Interviewer: The target is a universal stress protein from Halomonas: MTAEVPLRVLALLDASPASVAALPAAVALAASREAELLALYVEEPELAQCAALPFTREVGARSGAIRGFTPADMALGQACRLARIQAALRQSLAGQALPHSLAVGQGAVVAEVQRLARAADLLVLGRAGLSARWGRPLGSTCRRLLLEAPCAVLIWNDAPVMAPGALRTLGEPAPSELLDWLTAGPLFDRVERLAPVSARELARRLAGERRGGLLLRRGQLTALLAEEPDWLGPLHLPLLVIP

The starting minibinder is: DDEPTEAERALMQRLRREIIEKAGLDPDDANLRFIFAFRRDDDGRPTINAFAMRDGDEIPASFRFR

Computed backbone of the complex, before any changes:
């Protein structure tokens, strides 16, 4: 199950700064091979179910003010998020003649991705998670998708700088056509092959890097996580994982 | 449509303070809000699900309380 150059780029969005920051990367990848772009926004089912309950309340964090929270409030919030996603798409696609669409999915995010994604896709998403105050630098959805998606997955960092650097590979070379495609666009400007090292040593080596990214096969990611379960936490570079 | 009781108001204020403190959130963030849903689990025991929102958007995090 080796990744080829993708035929479609699937961008997973939730209107957060992290997912919107990933849109330029997704567009650049799709445009460099005239691939189709599909933006996917998945509605959160648990909050919608809670909004339908008669006693659900909203409480302001600063004020402590309490008010009712209704399905209409939820629908308005979703409409605002969708409008922001649509605006971000228009901005990212400015000057591009790229086939694209926006799909709105329902249910669990990982399940919707598994239903819609094909092996020839590249799934792109930003680091989703709690605010920095909750100490979750990489969301559980990102981790599950890296390990479980039926296709290649690119986690794009939410840093404001989008500047090219080395795409790093570990050990054996990745397919040359894939590397050529990834370095043909603006995201990466060269390939750097790293010798196999321990998970802790790899994390230490990457900790100071601000540019470029890391390419792993899923088996390599699994091995790193078996060695160091928290290995993904400190990683702040873009991470591409191929099956 | 029902007004919360004094006990329910006090509980929501305690949970608000607890979430802010334990999650290290900014208590002065005027755009941060919590959604509290009063539910029962499969055993019929009362639970409270809490969701955080900022600027009308859900922050993907939730809490469960008894």

Designer: Every structure and binding effect here comes from computation, not experiment.

Interviewer: The first trial changes the binder's F to I at position 34 and D to E at 57. What happens?

Designer: F34 pairs backbones with target V59 and touches A61; D57 forms a salt bridge with target R84. The variant ranks worse than the start, which remains the reference. It has no reliable pose, so neither substitution can be singled out.

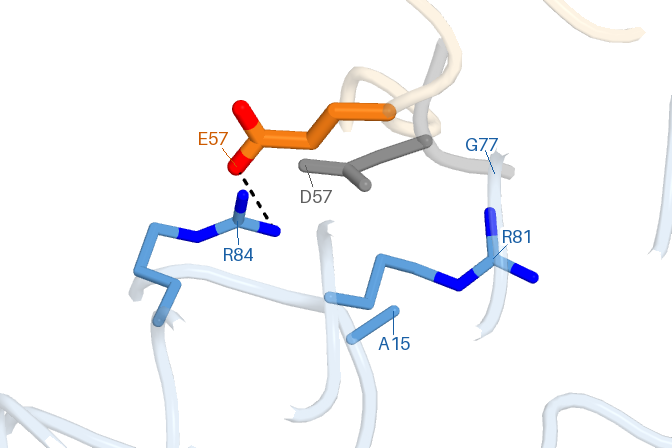
D to E at position 57 near target R81 and R84, with old side chains gray, new ones orange and target residues blue. Here and below, any dashes link polar atoms that lie close in one sampled model; the text counts only contacts that most of the models share.

Interviewer: What about R to Q at position 16, I to W at 35 and F to K at 51?

Designer: R16 contacts target A61 and G64, I35 meets target E58 and F69, and F51 covers target E46, L47 and C50. The trio is predicted to bind far worse. Its placement is uncertain, but altering three interface residues may disrupt too much.

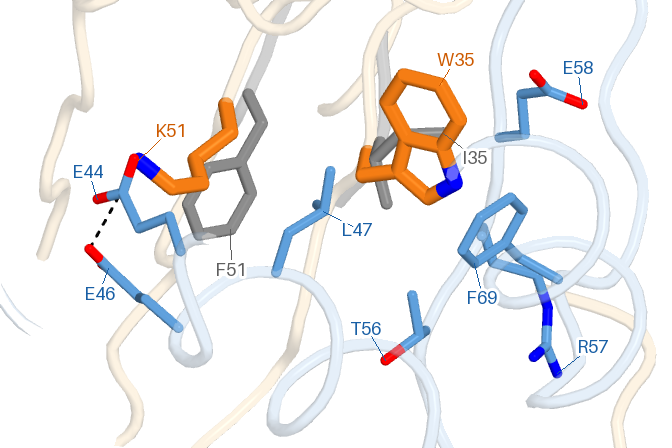
I to W at position 35 and F to K at 51, near target E46, L47 and F69.

Interviewer: And I to M at position 35 with F to Y at 36?

Designer: Beside I35, F36 pairs backbones with target R57 and rests against V59. This variant greatly underperforms in silico. No dependable pose emerges; the strand may tolerate little change in shape or polarity.

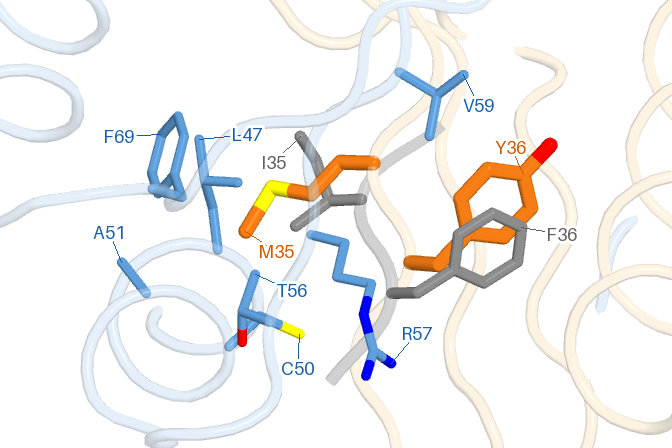
I to M at position 35 and F to Y at 36, near target R57, V59 and F69.

Interviewer: How does F to Y at position 34 fare alone?

Designer: This ring lies against target A61, and the substitution ranks far worse. The pose is unresolved, though partly burying a hydroxyl could be costly.

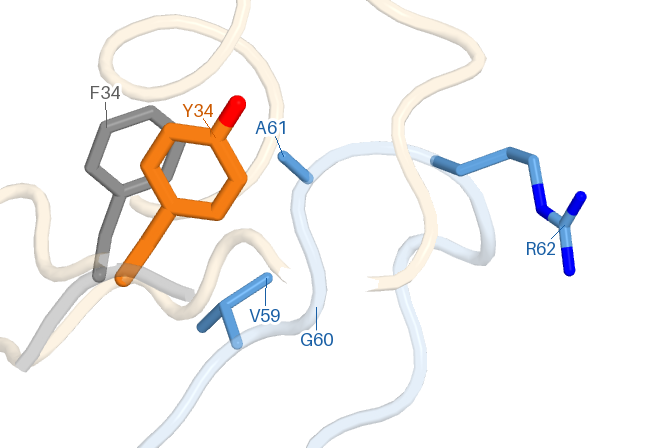
F to Y at position 34, overlaid on the earlier pose beside target V59 and A61.

Interviewer: What of D to S at position 1 and P to L at 4?

Designer: D1 has no lasting contact, and P4 grazes target R57. The pair is predicted to bind better and becomes the reference. S1 stays free, while L4 lies against target R57 and I66. That nonpolar contact plausibly helps, though its effect is not isolated.

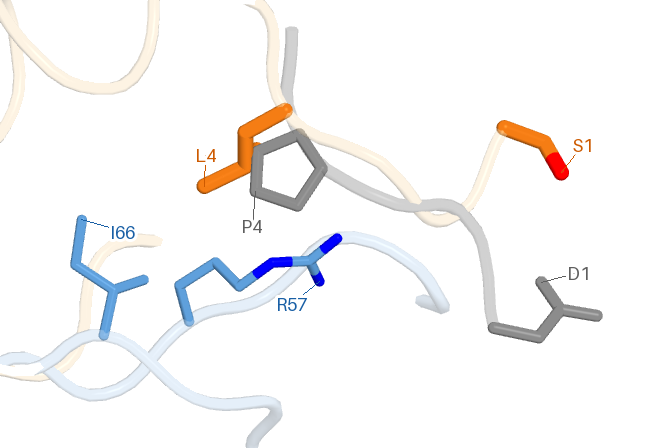
D to S at position 1 and P to L at 4, with target R57 and I66.

Interviewer: And L to V at position 25?

Designer: L25, in a loop, touches target W134. Valine is inferior by the score, so leucine stays. The contact disappears, probably because valine is too short.

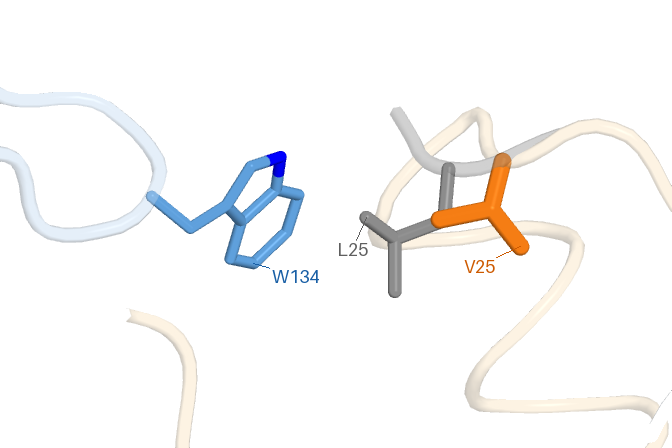
L to V at position 25, near target W134.

Interviewer: What about R to F at position 33, P to L at 60 and S to R at 62?

Designer: R33 bridges to target E58 but sits near the target's positive R67. P60 skims target A128, and S62 has no steady partner. The set outperforms the reference in silico and replaces it. F33 still touches target E58, L60 brushes target P17, and binder R62 bridges to target E44. Less repulsion and a new charge pair may outweigh contacts lost by binder L4 and L25.

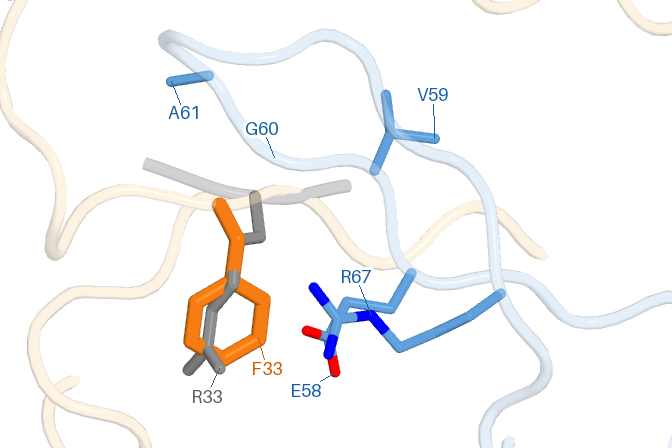
R to F at position 33, near target E58 and R67.

Interviewer: Does A to E at position 30 matter?

Designer: A30, in a loop, just reaches target R62. The ranking is essentially unchanged, so the reference stands. E30 gains a salt bridge with that arginine, perhaps offset by the cost of shedding water.

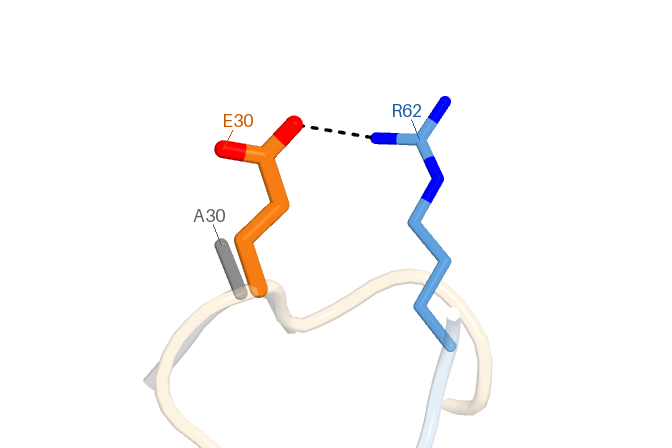
A to E at position 30, near target R62.

Interviewer: And D to E at position 2?

Designer: D2 makes a backbone hydrogen bond to target R57. The variant scores about level and is set aside. E2 keeps the bond and reaches target F55, apparently adding little.

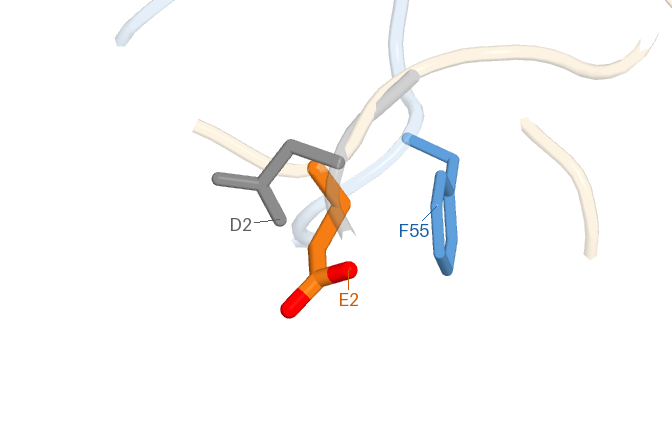
D to E at position 2, near target F55.

Interviewer: What about A to S at position 30?

Designer: Alanine only grazes target R62, and predicted binding hardly moves, so it stays. Serine makes the same faint contact, suggesting this position contributes little.

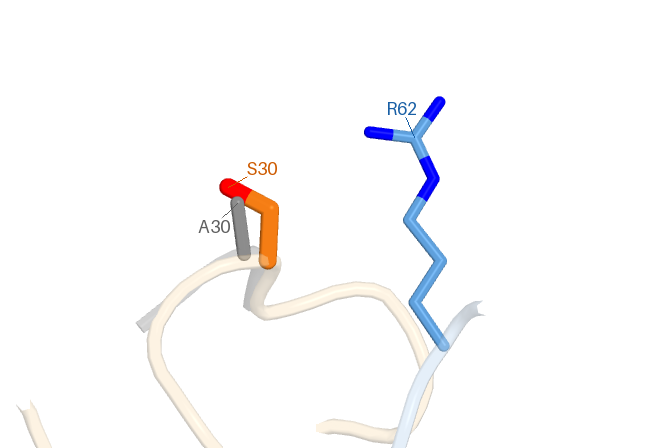
A to S at position 30, near target R62.

Interviewer: How does F to W at position 51 do?

Designer: F51, on the second strand, covers target E46, L47 and C50. Tryptophan is predicted to stabilize the complex and is kept. It retains those contacts and hydrogen-bonds to target E44, although some packing elsewhere is lost. Its ring NH likely suits a nonpolar patch with an acidic rim.

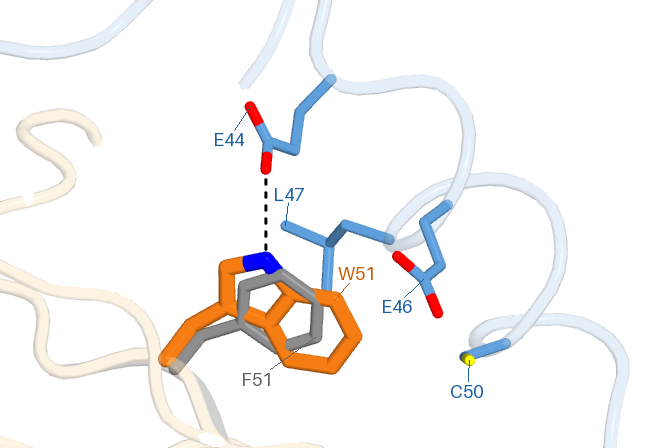
F to W at position 51, near target E44, E46, L47 and C50.

Interviewer: And P to D at position 27, A to S at 61 and F to K at 63?

Designer: On the target, these respectively graze A61 and R62, L130, and W134. The combination ranks worse and is dropped. D27 remains marginal, S61 pairs backbones with target A132 and W134, and K63 bridges to target E46. These gains leave the result unexplained.

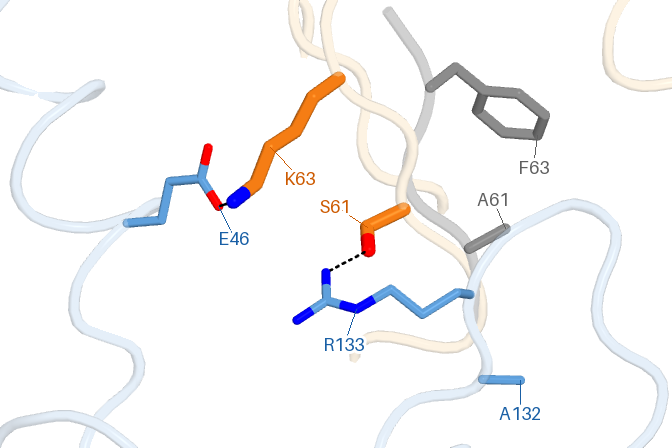
A to S at position 61 and F to K at 63, near target E46 and A132, with the old binder overlaid on the new pose.

Interviewer: What about S to E at position 1, L to Y at 60 and R to L at 62?

Designer: S1 skims target F55, L60 rests on target P17, and binder R62 pairs with target E44. This set is predicted to bind worse and is discarded. E1 has no steady partner, while Y60 and L62 only brush target W134 and E46. Losing the salt bridge and proline contact probably contributes.

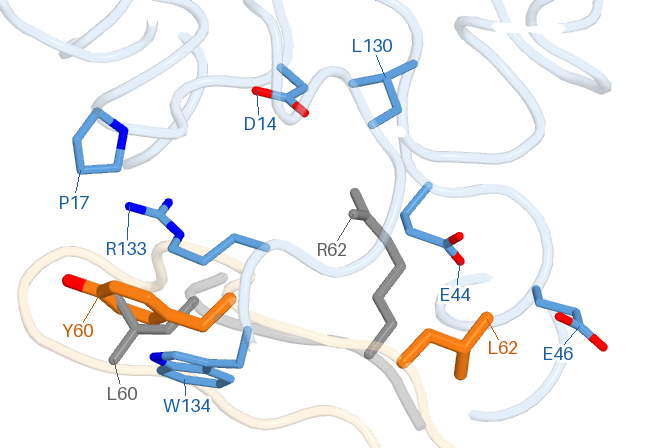
L to Y at position 60 and R to L at 62, near target P17, E44 and W134.

Interviewer: And G to Q at position 56?

Designer: This loop glycine scarcely reaches target R81. Glutamine is superior by the score and joins the reference. It meets target C80 and makes a backbone hydrogen bond to R81, while binder D57 and I59 gain packing. It may seat this segment against the target helix.

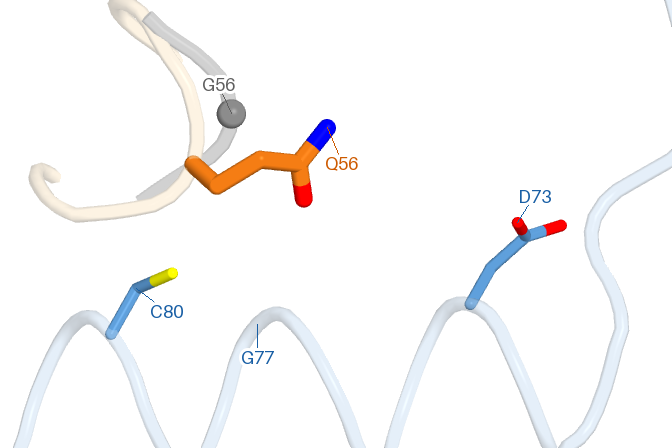
G to Q at position 56, near target G77 and C80.

Interviewer: What follows from R to L at position 16 and A to R at 37?

Designer: R16 hydrogen-bonds to the target backbone at G60, A61 and R62; A37 fits against target C50 and T56. The pair is predicted to destabilize the complex greatly and is rejected. L16 touches target V59, and R37 meets target C50 and L53. Leucine's side chain cannot supply those hydrogen bonds, a likely cost, though bulk at 37 may also hurt.

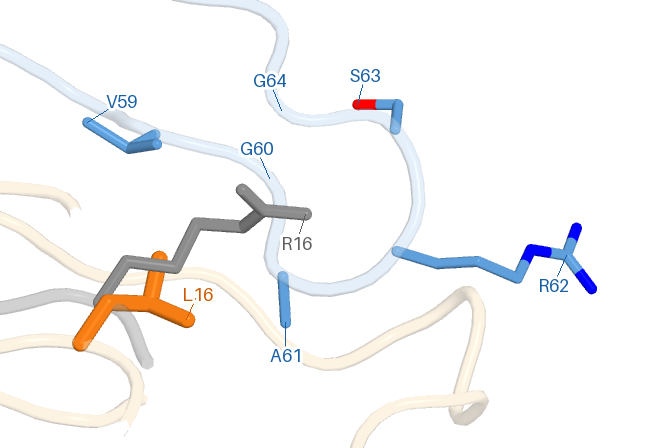
R to L at position 16, near target V59 through G64.

Interviewer: How about R to K at position 9, L to Q at 32 and F to Y at 34?

Designer: R9 touches target I66; L32 and F34 pair with the target backbone and contact its A61. The variant underperforms in silico, leaving the reference intact. K9 and Y34 preserve their contacts, but Q32 keeps only its backbone bond, and binder R62 loses a bridge to target D14. Added polarity around target A61 may again be unfavorable.

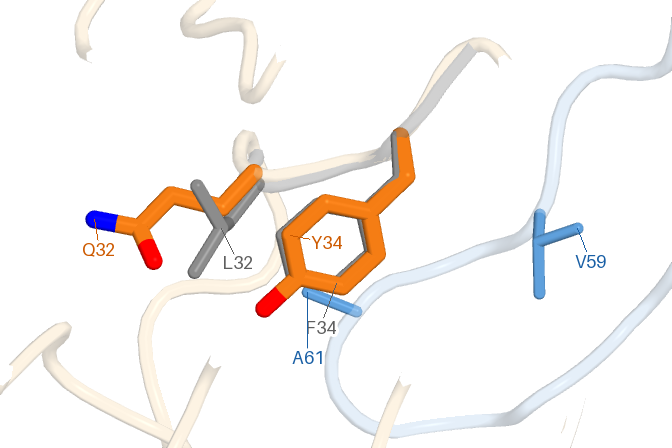
L to Q at position 32 and F to Y at 34, near target V59 and A61.

Interviewer: And F to W at position 33 with E to D at 58?

Designer: F33 lies on target E58, while the binder's own E58 bridges to target R84. The pair ranks worse and is not kept. W33 extends to target V59, G60 and R67, and D58 retains the bridge. However, binder Q56 and I59 lose contacts with the target's C80 and R81, which may explain the decline.

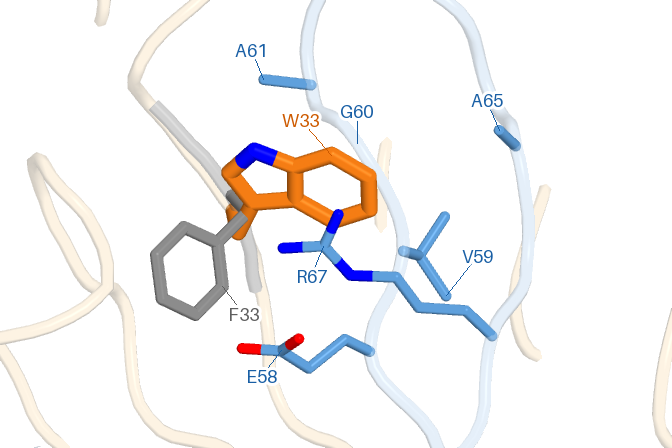
F to W at position 33, near target E58, V59 and R67.

Interviewer: Which design ranks best overall?

Designer: The reference that gains Q56, also carrying S1, L4, F33, W51, L60 and R62. It ranks far better than the start, with a confidently predicted interface: SDELTEAERALMQRLRREIIEKAGLDPDDANLFFIFAFRRDDDGRPTINAWAMRDQDEILARFRFR

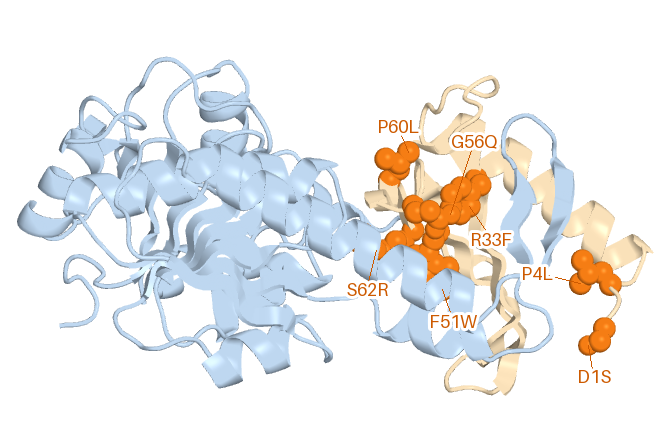
The final complex, with the target pale blue, the binder pale orange and side chains differing from the start as orange spheres.

Interviewer: What does this target want from a binder?

Designer: The predictions favor a strand whose positions 32, 34 and 36 pair backbones with target A61, V59 and R57, bearing nonpolar L32, F33, F34, I35 and F36 and a small A37. From the binder's helix, R16 donates hydrogen bonds to the target backbone, while aromatic W51 covers target L47 and C50.

Around that core, they favor nonpolar L4 and L60 against target R57 and P17, Q56 beside target C80, and a positive binder R62 facing target D14 and E44. They argue against adding polarity to the pairing strand, shortening L25 or removing the arginines at 16 and 62, though much of that evidence comes from combined substitutions. An extra salt bridge does not by itself ensure better predicted binding.